User: The target is the DDE-type integrase/transposase/recombinase from Flavobacterium sp. J372.

Target sequence: MKKLGLVSKLSTSNKSKYSSPFIPYNPCIFPNILNRQFNAEKPDQVWVSAITSIQTVTGLLFLTIIMDLYDRNIIGWSLSDRLMIKETSMPAWEMAVQDRTIKKELLFHSDRGPQYANKAFTRKLASYKCIKRSMSRKGNYLDNAIPRNFFTSLKSELVQSDDPVTKKQIEEALIASSRNCSK

Starting minibinder: DVLEELEYLAAVMPDDREVQQLLRRLQRAERSGEGYEEVRRAAKRMIRRLRREAYGGDEDDDFDDE

All structures and binding effects here are computed, not measured.

If the starting binder acquires M13F, which way does binding move?

Reply: Sharply upward, the predictions say. In a binder loop, Met13 rests against the target's Phe62 alone. With the pose shifted, Phe13 also reaches the target's Ser53 and Leu60, so a broad, rigid ring probably covers this largely hydrophobic patch better than a flexible chain. This candidate becomes the parent.

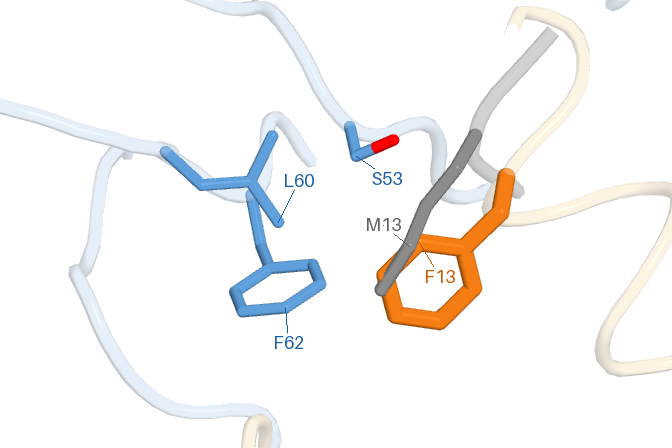
M13F beside Ser53, Leu60 and Phe62, with the old side chain gray, the new one orange and target residues blue. In every panel, a dashed line is a polar contact in that particular model; the description keeps to bonds found in a majority of the models.

User: Identify the impact of F13N on binding strength.

Reply: Predicted strength falls steeply. Phe13 lies against the target's Ser53, Leu60 and Phe62, whereas the Asn13 candidate has no reliable placement. A small polar amide is presumably a poor cover for that greasy surface. The parent stays.

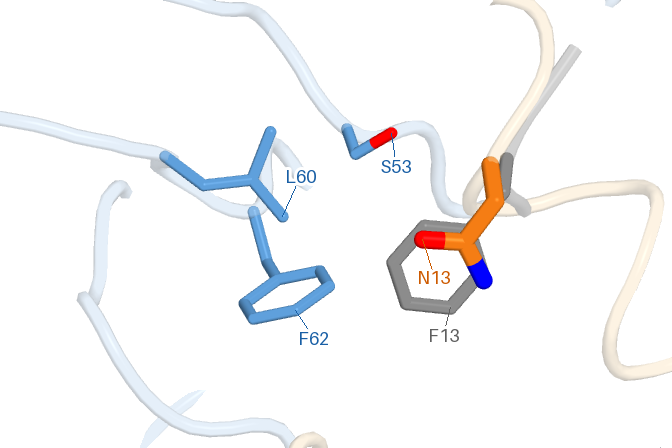
F13N laid onto the parent's pose, near target Ser53, Leu60 and Phe62.

User: Would the P14D variant outcompete the parent?

Reply: Yes, it is predicted to. The binder's loop residue Pro14 only grazes the target's Thr52, Ser53 and Lys155. Asp14 hydrogen-bonds to Thr52 and forms a salt bridge with Lys155, so its carboxylate seems to suit these polar neighbors. The pose shifts, and binder Val12 also meets Thr52. The change is carried forward.

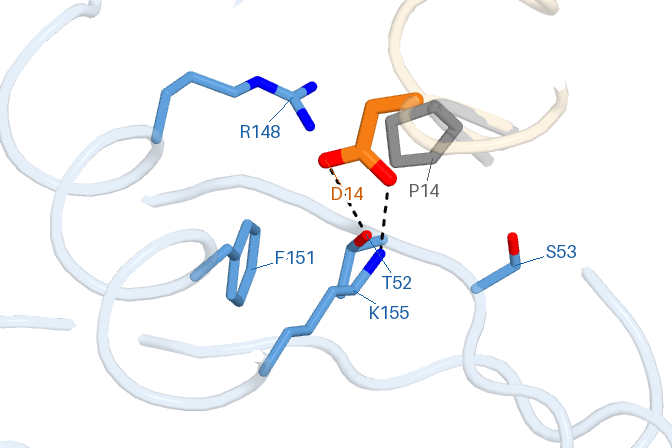
P14D with target Thr52, Ser53, Arg148, Phe151 and Lys155.

User: Evaluate the effect of F13Y on affinity.

Reply: No discernible effect is predicted. In a shifted pose, Tyr13 gives up the contact with target Ser53 but still covers Leu60 and Phe62. The ring appears to be what matters, with the hydroxyl merely tolerated. The parent keeps Phe13.

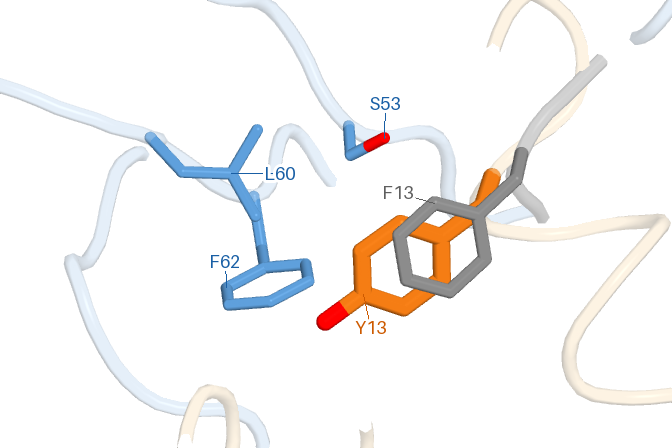
F13Y near target Ser53, Leu60 and Phe62.

User: What happens to binding with Y8F and D62Y together?

Reply: It is expected to go down. Tyr8, in the binder's first helix, lies along the target's Asp111, Gly113, Pro114 and Gln115, hydrogen-bonding to the last. Phe8 shifts to touch Leu83 instead of Asp111 and, lacking a hydroxyl, loses that bond. Binder position 62 makes no stable contact either way. The missing bond is a plausible cause, though neither change is isolated. Both are dropped.

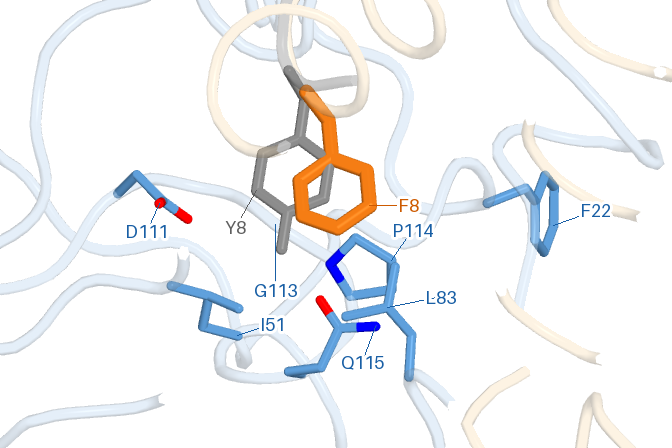
Y8F among target residues including Leu83, Asp111, Gly113, Pro114 and Gln115.

User: How does the variant with F13T and D64N stack up against the parent?

Reply: Far behind in predicted binding. No dependable pose emerges. Asp64, in the binder's fourth helix, has no lasting target contact to lose, so suspicion falls on trading the Phe13 ring for a small polar residue, as with Asn13. A contribution from D64N cannot be excluded, and neither change is kept.

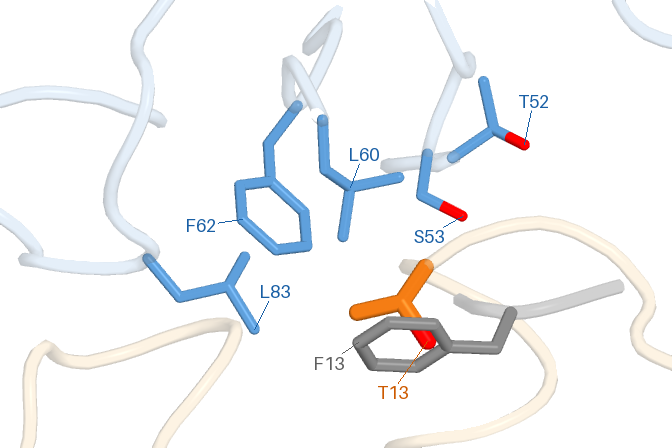
F13T laid onto the parent's pose, near target Thr52, Ser53, Leu60, Phe62 and Leu83.

User: Suppose the parent acquires D65N. Where does binding go?

Reply: Probably nowhere; the prediction stays flat. Asp65, also in the fourth helix, has no consistent partner, and Asn65 only brushes the target's Lys119. The pose moves and binder Val12 leaves target Leu83 without evident cost. Asp65 stays.

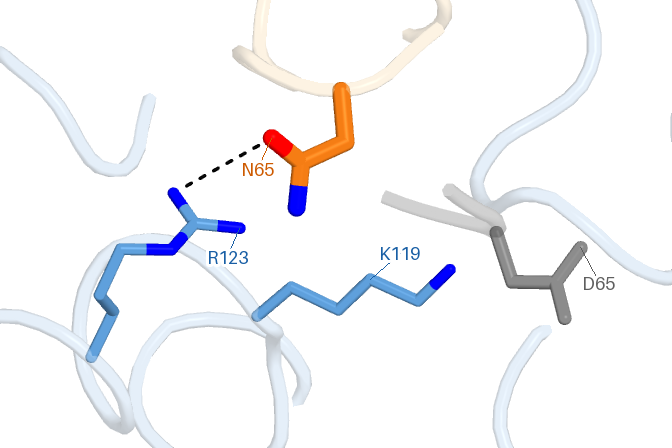
D65N near target Lys119 and Arg123, with the parent laid onto the new pose.

User: What is the impact of D61E on binding strength?

Reply: Computed strength is essentially unaffected. Neither acid holds onto the target from this fourth-helix position, so the extra length apparently offers nothing. Again the pose shifts and binder Val12 loses target Leu83. The parent stands.

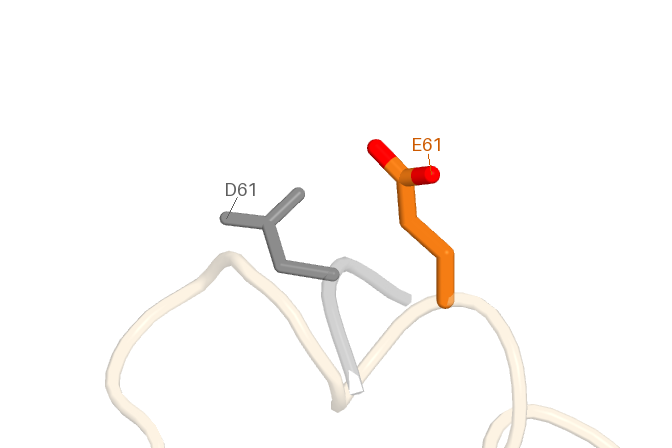
D61E with the parent laid onto the new pose and no target residue close enough to draw.

User: Would a candidate with E53I and E66I outcompete the parent?

Reply: Yes, according to the predictions. In the binder's third helix, Glu53 sits against target Leu60, while Ile53 only skims Leu60, Phe62 and Asp81. At the binder's tip, Glu66 has no settled contact, but Ile66 nestles against the target's Pro21 and Pro114.

Elsewhere, binder Glu5 gains a hydrogen bond to target Ser20, and binder Arg51 meets Tyr18 and hydrogen-bonds to the Ser19 backbone. Covering the prolines with a nonpolar side chain could help, as could removing a charge beside Leu60, but the credit cannot be divided. Both changes enter the parent.

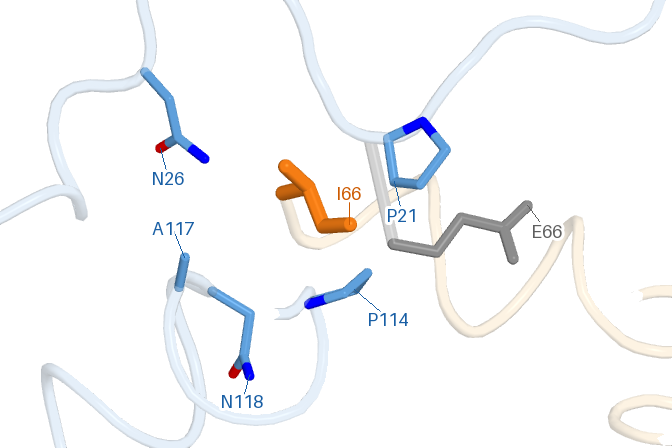
E66I near target Pro21, Asn26, Pro114, Ala117 and Asn118, with the previous parent laid onto the new pose.

User: Evaluate what D1I does to affinity.

Reply: Predicted affinity decreases. Asp1, at the binder's N-terminus, forms a salt bridge with target Lys138, whereas Ile1 just grazes Ser20. As the pose shifts, binder Asp58 loses its bridge to target Arg82, and both Asp58 and binder Asp62 leave target Met84. The terminal charge may help hold the whole arrangement, and it is retained.

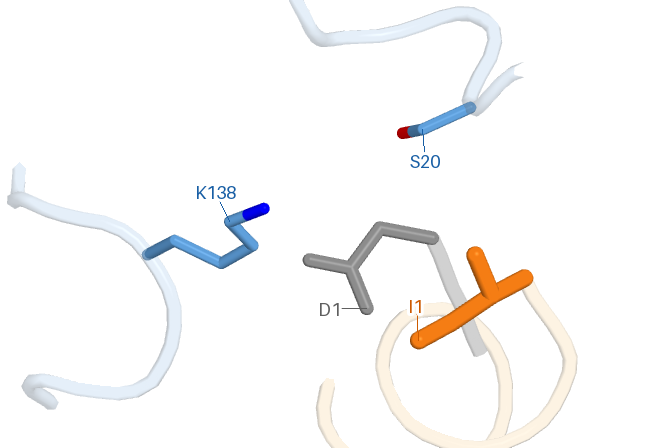
D1I with target Ser20 and Lys138.

User: What happens to binding in the E5I variant?

Reply: It goes down in the predictions. From the first helix, Glu5 hydrogen-bonds to the target's Ser20 and leans on Phe22; Ile5 sustains neither contact. The pose shifts, binder Glu4 and Tyr8 also lose Phe22, and binder Arg51 loses target Tyr18. Glutamate seems to secure this target loop in a way a nonpolar side chain cannot. The change is discarded.

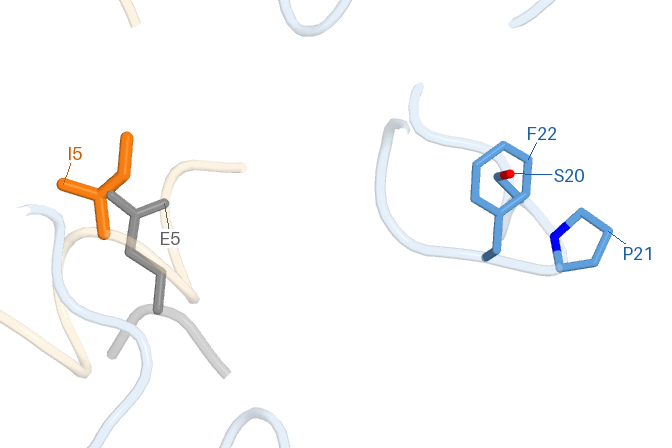
E5I beside target Ser20, Pro21 and Phe22.

User: How does D65E compare with the parent on binding?

Reply: Roughly level, as modelled. In this parent, binder Asp65 makes a backbone-to-backbone hydrogen bond with target Lys119, and Glu65 preserves it. A main-chain bond plausibly cares little about side-chain length. The parent is unchanged.

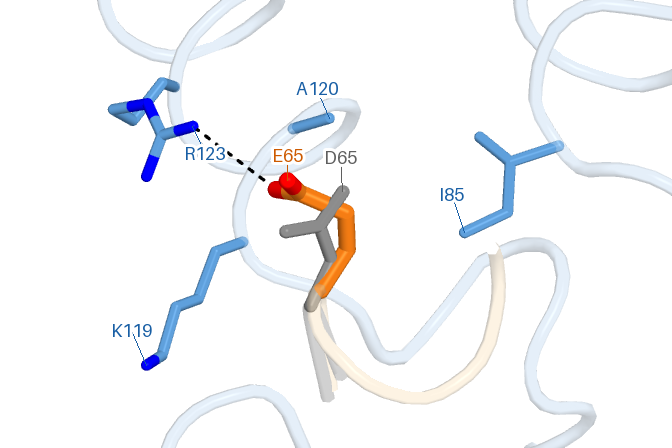
D65E near target Ile85, Lys119, Ala120 and Arg123.

User: If the parent takes on E7D, which way does binding move?

Reply: It is expected to stay flat. Either acid at this first-helix position hardly reaches the target's Gly139. Binder Arg51 loses target Tyr18, which suggests that contact is dispensable. Glu7 remains.

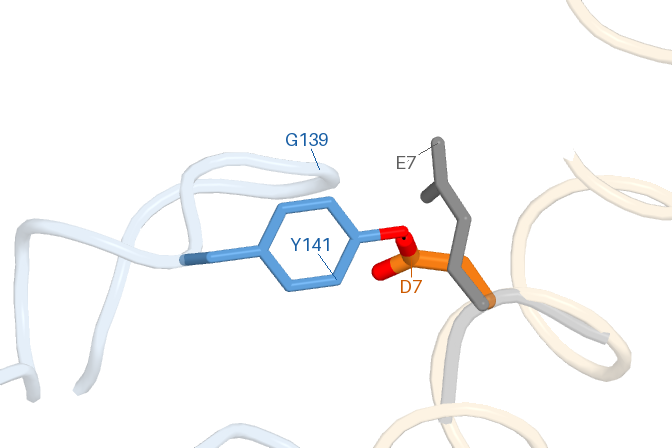
E7D near target Gly139 and Tyr141.

User: Identify the impact of D15R on binding strength.

Reply: Predicted strength is about the same. The binder's loop residue Asp15 lies against target Lys155 and forms a salt bridge with it; Arg15 keeps only the packing. Binder Glu4 also loses its bridge to target Lys138, while binder Val12 and Arg51 leave Leu83 and Tyr18. The contacts do not explain why this costs nothing, though binder Asp14 may satisfy Lys155 alone. The parent stays.

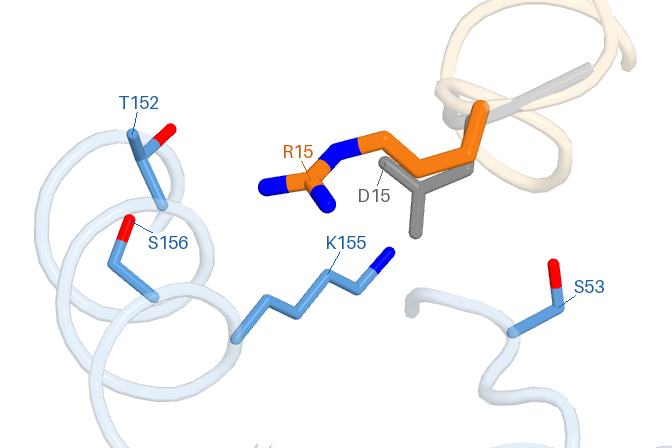
D15R with target Ser53, Thr152, Lys155 and Ser156.

User: Would D15V outcompete the parent?

Reply: Plausibly not; they look evenly matched in the predictions. Val15 forfeits the salt bridge and scarcely touches target Lys155, while binder Glu5, Phe63 and Asp65 gain packing against target Pro21, Pro114 and Lys119, respectively. With acidic, basic and nonpolar residues faring alike, position 15 seems permissive. Asp15 is kept.

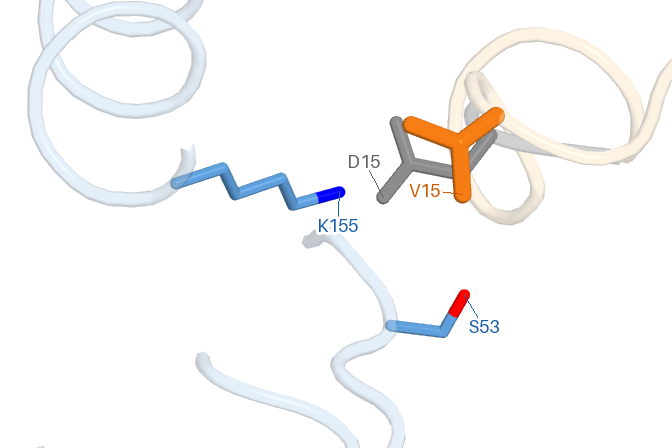
D15V near target Ser53 and Lys155.

User: Evaluate the effect of E5Q with I53V on affinity.

Reply: Computed affinity decreases. Gln5 holds neither Ser20 nor Phe22 on the target, and the same neighboring contacts with Phe22 and Tyr18 vanish as with Ile5. Val53 still skims target Leu60 and Asp81 but misses Phe62. The resemblance to E5I hints that position 5 needs its carboxylate, although I53V may contribute. Neither is adopted.

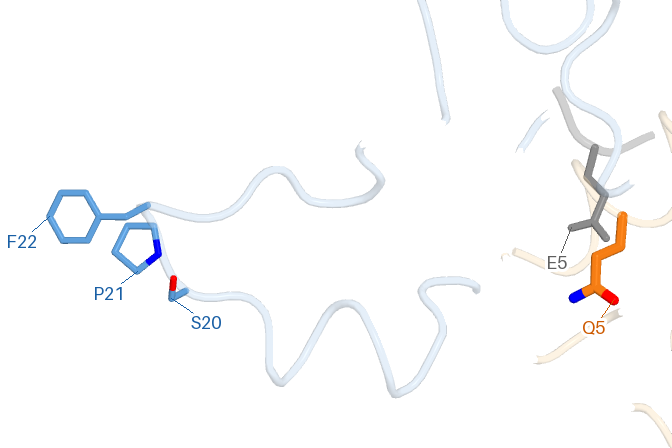
E5Q beside target Ser20, Pro21 and Phe22.

User: What happens to binding with E4D and E5M?

Reply: It is predicted to go down. Binder Glu4 rests on the target's Phe22 and Lys138 and forms salt bridges with Arg112 and Lys138; the shorter Asp4 keeps only the Lys138 bridge. Met5 loses Ser20 and Phe22. In the shifted pose, binder Asp1, Tyr8 and Arg51 also lose Lys138, Phe22 and Tyr18, respectively. Either change could be responsible, and both are dropped.

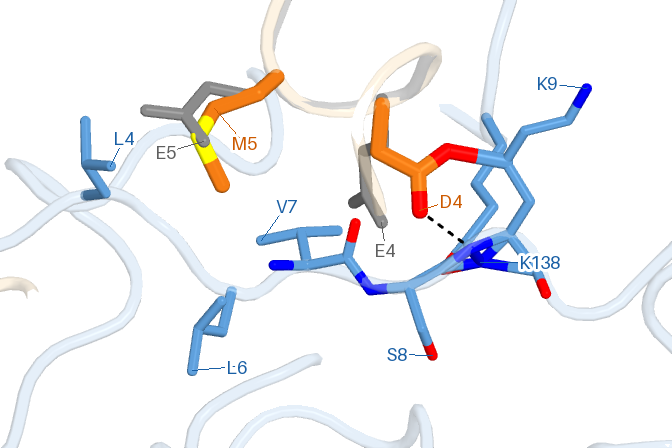
E4D and E5M with target Leu4, Leu6, Val7, Ser8, Lys9 and Lys138, the parent laid onto the new pose.

User: Which design comes out best, and what does this target want?

Reply: The best carries M13F, P14D, E53I and E66I. It is predicted to bind far better than the start, with a confidently modelled interface.

Final sequence: DVLEELEYLAAVFDDDREVQQLLRRLQRAERSGEGYEEVRRAAKRMIRRLRRIAYGGDEDDDFDDI

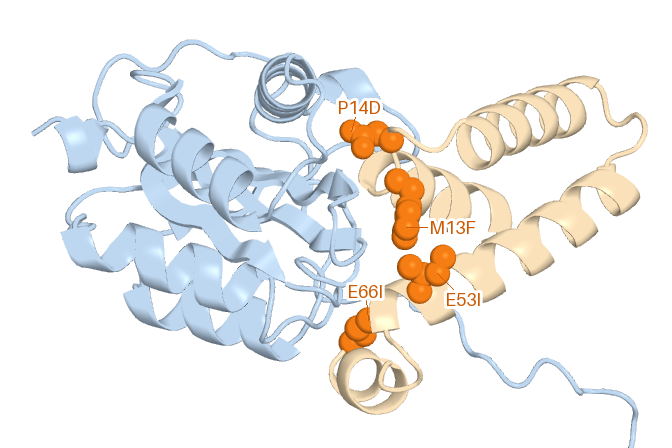
The final complex, with the target pale blue, the binder pale orange and side chains that differ from the start as orange spheres.

Above all, the predictions favor an aromatic ring at binder position 13, over the target's Leu60 and Phe62. They also favor aspartate at 14, facing Thr52 and Lys155, aspartate at 1 for Lys138, and glutamate at 5 for Ser20 and Phe22. Paired changes give weaker support to binder Glu4, to Tyr8 with its bond to target Gln115, and to isoleucines at 53 and 66, the latter against target Pro21 and Pro114.

Binder Val12, Ala54 and Tyr55 pack around target Leu83, and Val12 and Ala54 add backbone hydrogen bonds to Ser53 and Leu83, but these positions are never varied. Binder positions 7, 15, 61 and 65 tolerate the substitutions tried. The predictions argue against small polar residues at 13 and against removing the negative charge at 1 or 5.